Side-chain swaps in a minibinder for a PadR family regulator

The target is a PadR family transcriptional regulator from Actinomycetota.

Target sequence: MTIATRLVLGVLMSDFGAEWYGSQIGKVAGLPSGTVHPILARLERVGWLESSWEDIDPSREGRPARRYYRLTESGGRQAQQALTSARRPQSGFAVMPKEGLS

Starting binder sequence: MVERFERLTDEFERTGGSYRQHEKLMIIFNNLYSLWEELDGSYAALKARIARALSRFRRVAKPFEREMRRRRAQ

The two are predicted to dock like this:
Amino acid sequence: MTIATRLVLGVLMSDFGAEWYGSQIGKVAGLPSGTVHPILARLERVGWLESSWEDIDPSREGRPARRYYRLTESGGRQAQQALTSARRPQSGFAVMPKEGLS
Amino acid sequence: MVERFERLTDEFERTGGSYRQHEKLMIIFNNLYSLWEELDGSYAALKARIARALSRFRRVAKPFEREMRRRRAQ
């Protein structure tokens, strides 16, 4: 799991069940748009996120509809597990690489 | 960029779409949205073309997205 992915998951986990526009996630995570959107696409593909189109009339609002994202129930569980595992096994256990104790 | 997005949206519609195509189109969608926000009114024709392209992809993508949501629920 990349650092950028951990930051995106951290934002999404900060308000479980909230809906986010991709630009909002980027602002809070401190990541450029070009970094955030591929991560969101990948998380949605594996079922950790779902997304929906904004329910607006573009001509009335004078802008195109945005897409917003939220964690799925299983995605919240899996994200929490992934973030916890990334901290836990590598530091104390990793079999502190027996060959890597140089 | 908008012409490429339009062609990829056409391909998506013709093939019924795939995760890979949808992922690519969403990345470009967001780049085009950012461009749309940055362009001022002196670029009205381009802004209108971008807005139409984004709205068309939204419409074209919905059947694929609904099917994928259904599969994840199983």

All structures and binding effects described here are predicted by computation, not measured.

1. Is the A51S+F57S+E65D candidate predicted to bind more tightly than the starting design, which is the template until something beats it? Result: No, less tightly in the model. On the binder's third helix, Phe57 rests against target Trp53, whereas serine finds no lasting partner. Binder Asp65 keeps glutamate's hydrogen bond to Trp53 and salt bridge to target Arg67, and position 51 still only grazes target Pro64. The lost aromatic packing is the likeliest cause, though it is not tested alone.

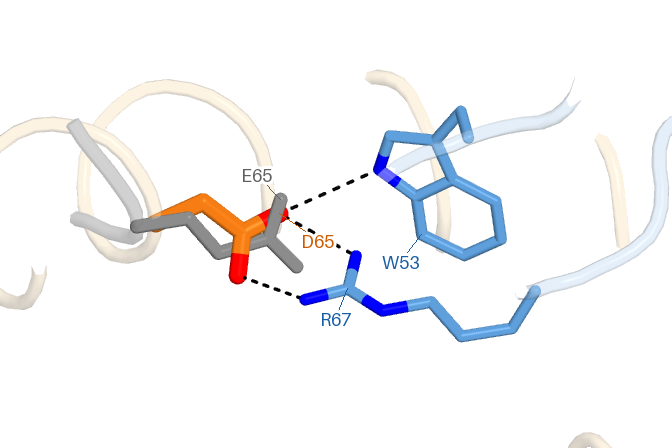
E65D beside target Trp53 and Arg67, with the old side chain gray, the new one orange and target residues blue. In every panel, a dashed line is a polar contact in that particular model; some don't hold up in repeat predictions, and the text doesn't count them.

2. Would you expect S55L+F57Y to loosen the binder's hold? Result: No, the predicted hold tightens, and this candidate becomes the template. Binder Ser55 hardly reaches target Pro58, but leucine packs against both Pro58 and Pro64, whose nonpolar rings plausibly suit it. Binder Tyr57 stays on target Trp53. Elsewhere, binder Glu23 gains a salt bridge to target Arg45, while binder Tyr19 leaves Arg45 and binder Trp36 leaves target Gly62. Neither swap can take sole credit.

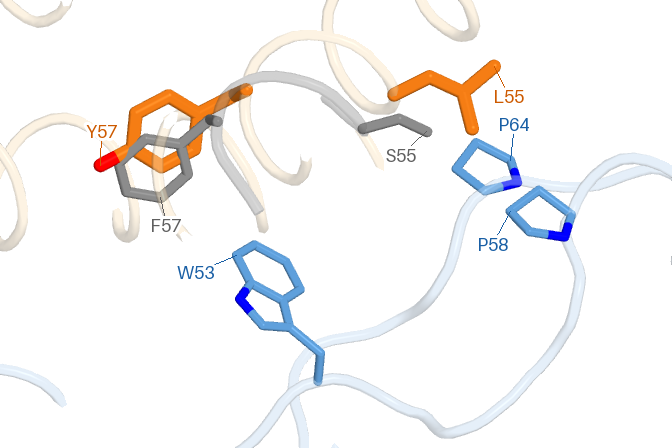
S55L+F57Y with target Trp53, Pro58 and Pro64.

3. Could E23V+R58F cost the binder some of its grip? Result: Yes, the modelled grip loosens greatly. On the binder's second helix, Val23 cannot form glutamate's salt bridge to target Arg45 and only brushes target Ala41. Binder Phe58 lies against target Trp53 and Ala65 as arginine does, but binder Tyr57 slips off Trp53. These losses appear to outweigh new packing between binder Tyr33 and target Ala65.

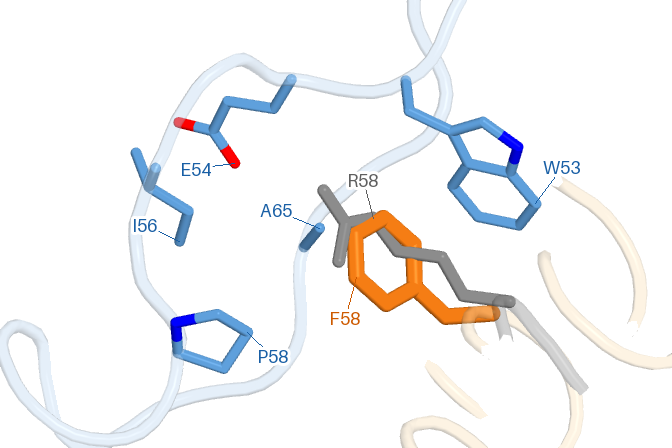
R58F among target Trp53, Glu54, Ile56, Pro58 and Ala65.

4. Does the N31H+R58E candidate hold onto the target as well as the template does? Result: No, it is predicted to hold on less well. Binder His31 gives up asparagine's hydrogen bond to target Ser33. Binder Glu58 keeps target Trp53 but loses Ala65, which binder Tyr33 now touches. The missing bond, or the shorter and oppositely charged side chain at 58, could be responsible.

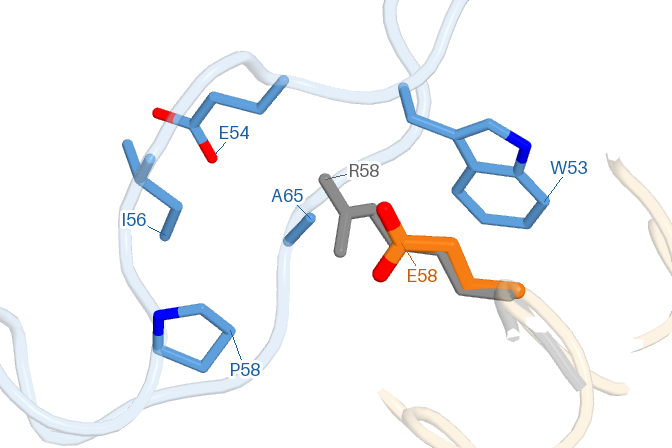
R58E near target Trp53, Glu54 and Ala65.

5. Assuming the F29R+E37D+A51L candidate were built, would it beat the template at binding? Result: Probably not; it is predicted to fall far short. It cannot be placed reliably on the target, so its contacts are unknown. In the template, binder Phe29 lies against target Trp53, binder Glu37 pairs with target Arg66, and binder Ala51 skims target Pro64. Putting a charge in an aromatic contact and shortening the acid are both plausible harms.

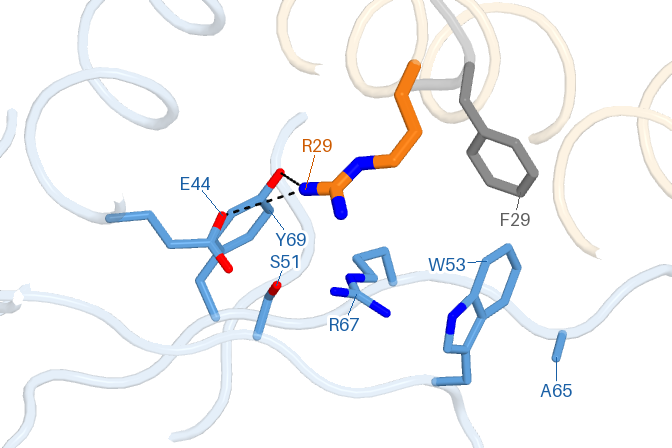
F29R with target residues including Trp53, Arg67 and Tyr69.

6. Does the E23V+L55V+K62R candidate bind more tightly than the template? Result: No, its computed binding is weaker. Binder Val55 preserves the proline contacts, but Val23 trades target Ala41 and Arg45 for Pro38, and binder Arg62 loses lysine's contact with target Trp53. Binder Tyr19 picks up Ala41 and Arg45, while binder Asn30 and Asn31 lose hydrogen bonds to target Tyr69 and Ser33, respectively. The lost polar contacts, including the Arg45 salt bridge, may explain the decline.

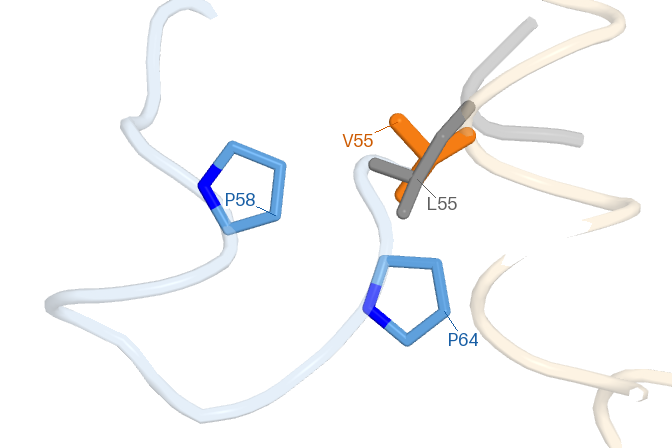
L55V beside target Pro58 and Pro64.

7. Would you expect M26F to loosen the binder's hold? Result: Yes, the predicted hold loosens sharply. Binder Met26, on the second helix, nestles against target Trp53 and Arg67, and with phenylalanine no dependable bound arrangement emerges. Being nonpolar is apparently not enough here: a rigid ring may not fit where a slender, flexible chain does.

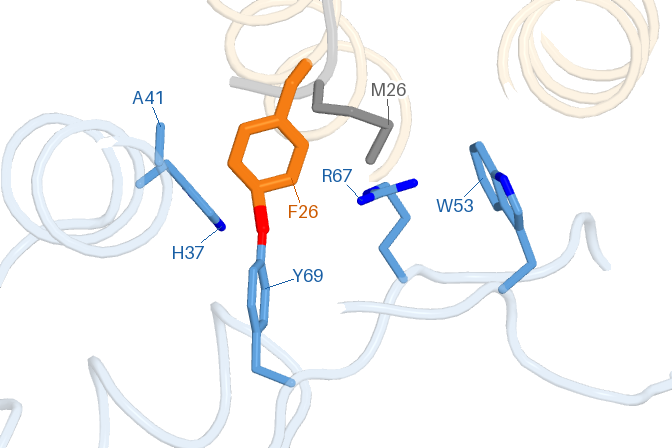
M26F among target His37, Ala41, Trp53, Arg67 and Tyr69.

8. Could M26D cost the binder some of its grip? Result: Yes, the modelled grip is far weaker. Aspartate might seem a partner for target Arg67, but the complex is too uncertain to show any pairing. A short, charged group probably cannot replace methionine's packing against target Trp53 and Arg67. Together with M26F, this suggests that both shape and nonpolar character matter.

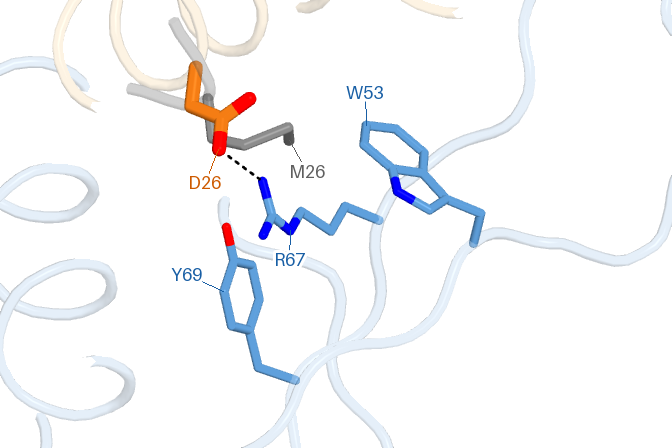
M26D beside target Trp53, Arg67 and Tyr69.

9. Does the N31G+R58P candidate hold on as well as the template? Result: No, it is expected to hold on much less well. The swaps remove the side chains that bond to target Ser33 and lie against target Trp53 and Ala65, and no trustworthy placement is found. Glycine and proline also tend to destabilize helices, so the binder's own fold may suffer.

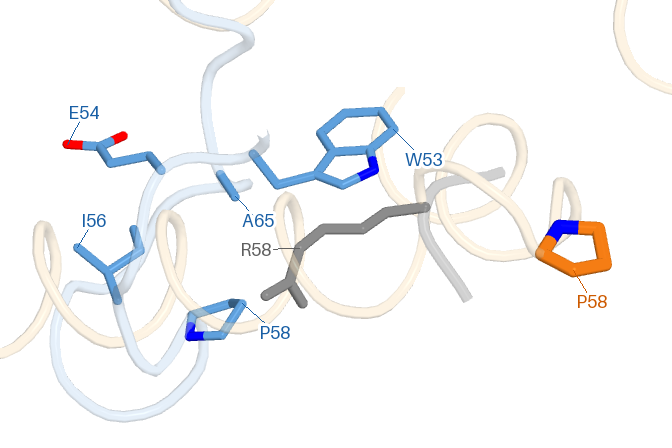
R58P, overlaid on the template's pose, near target Trp53 and Ala65.

10. If the H22Y+Y33H+W36V candidate were built, would it outdo the template? Result: Probably not; its predicted binding falls far short. In the template, binder Tyr33 and Trp36 engage the target loop around Arg63 and Pro64, while binder His22 only grazes target Arg67. The new contacts cannot be assigned with confidence, but smaller side chains at 33 and 36 would probably cover that loop poorly.

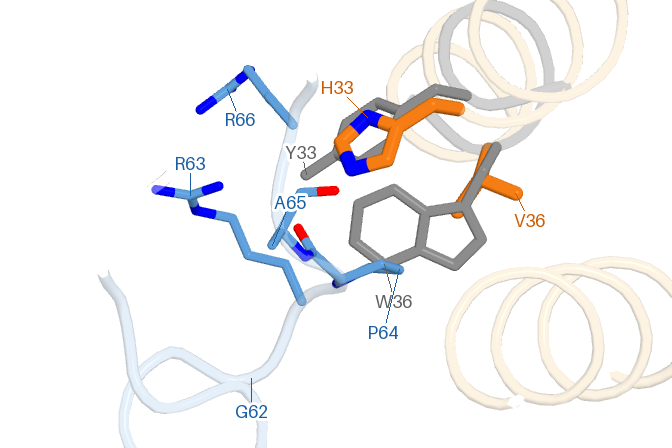
Y33H+W36V, overlaid on the template's pose, beside target Gly62 through Arg66.

11. Does the Y33F candidate bind more tightly than the template? Result: No, it is predicted to bind less tightly. Phenylalanine still lies against target Pro64 and Arg66 and adds Ala65, but loses tyrosine's hydrogen bonds to target Arg63 and the Pro64 backbone. Binder Tyr57 also comes off target Trp53. Since only a hydroxyl is removed, its bonds likely help anchor the loop.

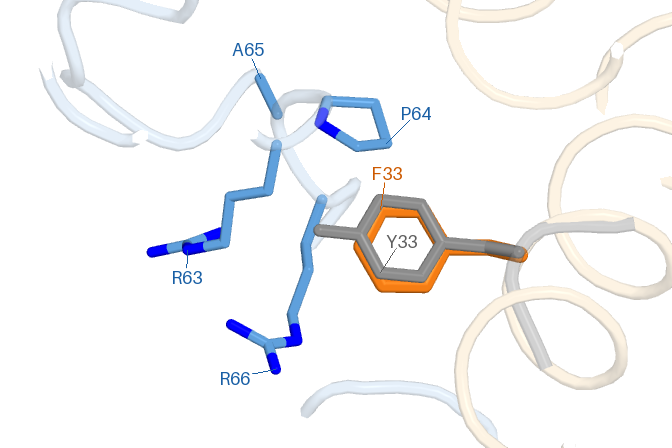
Y33F with target Arg63, Pro64, Ala65 and Arg66.

12. Would you expect E23I+E37S+K62T to loosen the hold? Result: Yes, the computed hold loosens greatly. The binder loses the glutamates that pair with target Arg45 and Arg66, along with the lysine resting on target Trp53. No reliable complex is available to inspect, but removing acids that face an arginine-rich surface is a reasonable explanation.

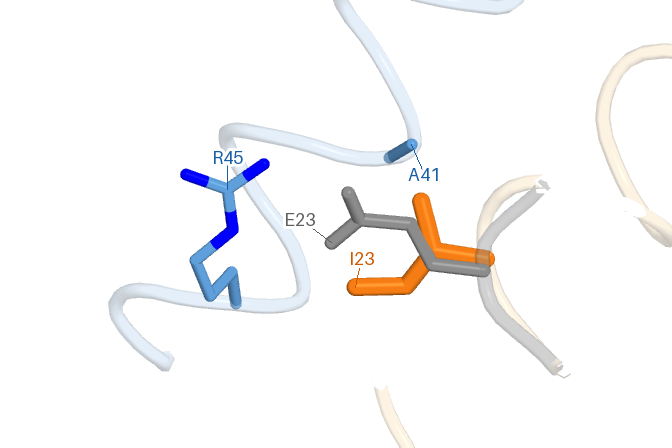
E23I, overlaid on the template's pose, near target Ala41 and Arg45.

13. Could E23F+I27K+R58V cost the binder some grip? Result: Yes, a great deal in the prediction. Binder Phe23 touches target Glu44 and Arg45 but forms no salt bridge. Binder Lys27 keeps isoleucine's contacts with target His37 and Pro38, yet neither new residue packs against target Ala41. Binder Val58 retains target Trp53 without Ala65. Lost charge pairing and thinner packing probably add up.

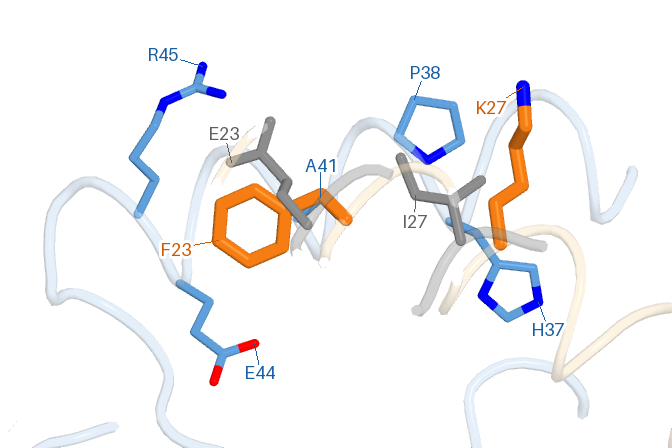
I27K+E23F with target His37, Pro38, Ala41, Glu44 and Arg45.

14. Does the S34D candidate hold on as well as the template? Result: Yes, and even better in the model, so it becomes the template. Binder Ser34, on the second helix, merely brushes target Ser23, whereas aspartate hydrogen-bonds to target Ser33 and His37. Its carboxylate is a good acceptor for these polar side chains, which seems to more than offset binder Asn31 losing its bond to Ser33.

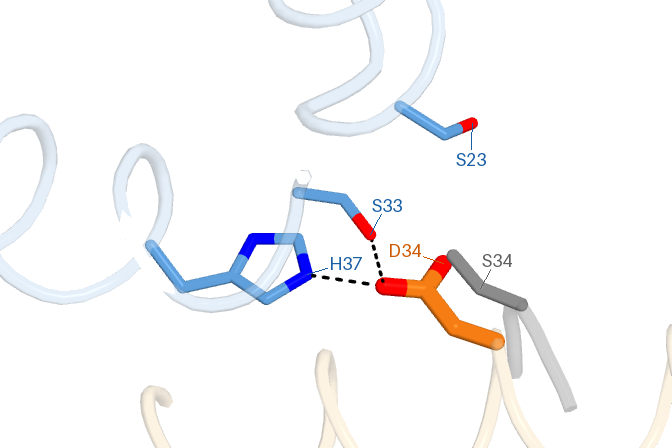
S34D with target Ser23, Ser33 and His37.

15. Assuming the Y19A+Y57F+K62M candidate were built, would it beat the template? Result: Most likely, yes; predicted binding improves, and these swaps are carried forward. Binder position 19 has no stable target contact before or after, Phe57 rests on target Trp53 as tyrosine does, and binder Met62 touches Trp53 less than lysine does. The contacts do not explain this gain.

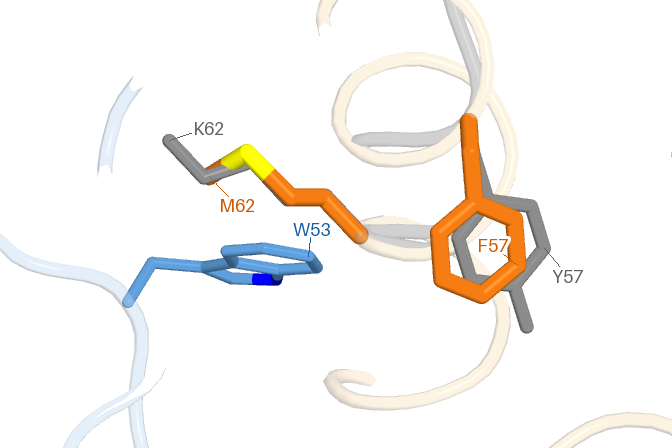
Y57F+K62M beside target Trp53.

16. Does the E23D+M26Y+E37D candidate bind more tightly than the template? Result: No, its predicted binding is far weaker. Binder Asp23 keeps the salt bridge to target Arg45, but binder Asp37 loses target Arg66, which pairs with binder Asp34 instead. Binder Tyr26 lies against target Arg67 and Tyr69, giving up Trp53. The earlier single swaps make position 26 a strong suspect, though the shortened acids may contribute.

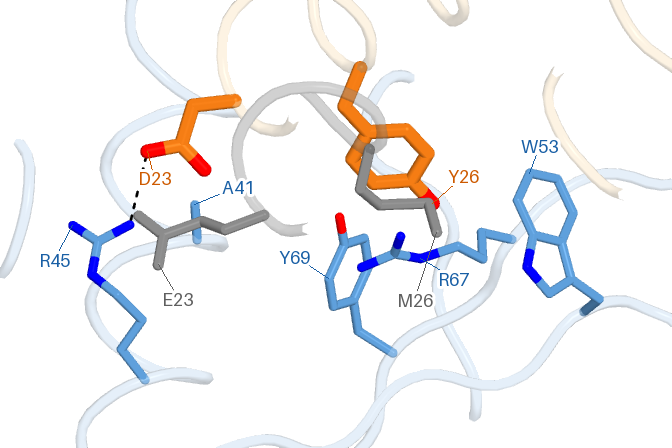
M26Y+E23D with target Ala41, Arg45, Trp53, Arg67 and Tyr69.

17. Would you expect E23Y+L54Y to loosen the hold? Result: Yes, the modelled hold is much looser. How this candidate would sit is unclear. Tyrosine cannot reproduce the salt bridge from binder Glu23 to target Arg45, and it may be too bulky where binder Leu54 meets target Pro64.

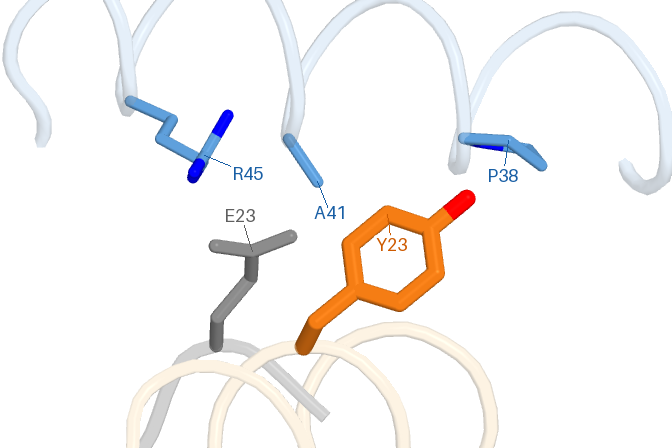
E23Y near target Pro38, Ala41 and Arg45.

18. Could N30D+D34E+R58K cost the binder some of its grip? Result: Yes, the predicted grip weakens greatly. Binder Asp30 hydrogen-bonds to target His37 in place of Tyr69, while binder Glu34 loses aspartate's bond to His37. Binder Lys58 preserves arginine's packing, but binder Ile27 and Asn31 come away from target Ala41 and His37, respectively. Chemically modest swaps appear to upset a polar network that depends on exact reach and bonding partners.

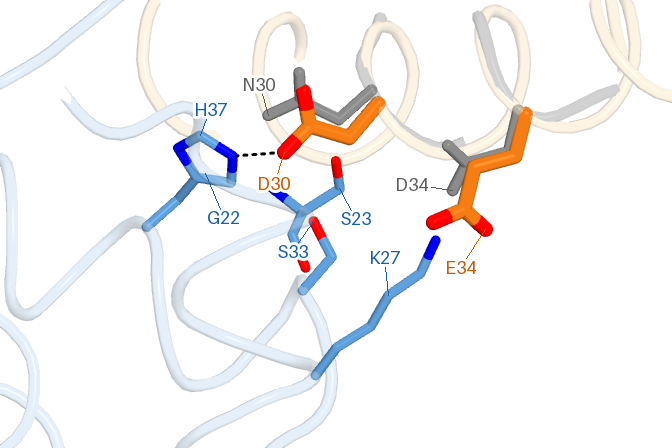
N30D+D34E, with the old binder overlaid on the new pose, near target Ser23, Ser33 and His37.

The best design overall is candidate 15, which is predicted to bind far better than the start. It carries Y19A+S34D+S55L+K62M, with position 57 back at its original phenylalanine.

Final binder sequence: MVERFERLTDEFERTGGSARQHEKLMIIFNNLYDLWEELDGSYAALKARIARALLRFRRVAMPFEREMRRRRAQ

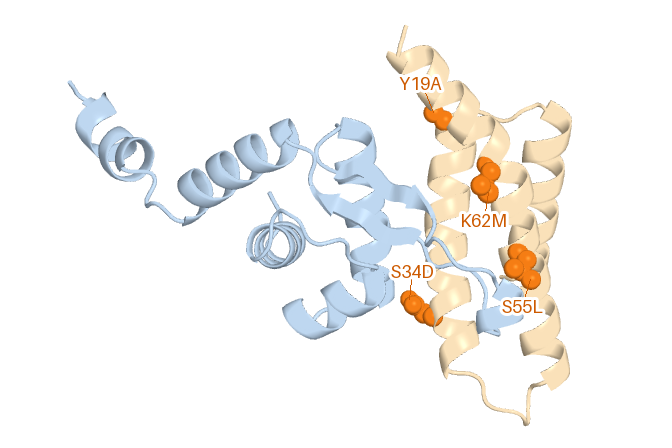
The whole final complex, with the target pale blue, the binder pale orange and side chains that differ from the start as orange spheres.

The predictions favor a binder whose second and third helices surround target Trp53. On the binder, that means flexible, nonpolar Met26, aromatic rings at 29 and 57, the long side chain of Arg58, and Glu65, which bonds to Trp53 and pairs with target Arg67. Around target Pro58, Arg63 and Pro64, they favor binder Leu54, Leu55, Trp36 and Tyr33 with its hydroxyl.

Along the target stretch from His37 to Ala41, the models prefer binder Ile27 and Asn31 for packing, a short acid at 34 to bond with His37, and Asn30, which also reaches target Tyr69. Binder glutamates at 23 and 37 match target Arg45 and Arg66. The evidence is most direct for binder Met26, Tyr33 and Asp34, which single swaps isolate; the other preferences rest on combined swaps or on contacts alone.

The predictions argue against a ring or an acid at binder position 26, uncharged residues at 23, shorter side chains at 37, shrinking the aromatic residues at the interface, and putting glycine or proline into the binding helices.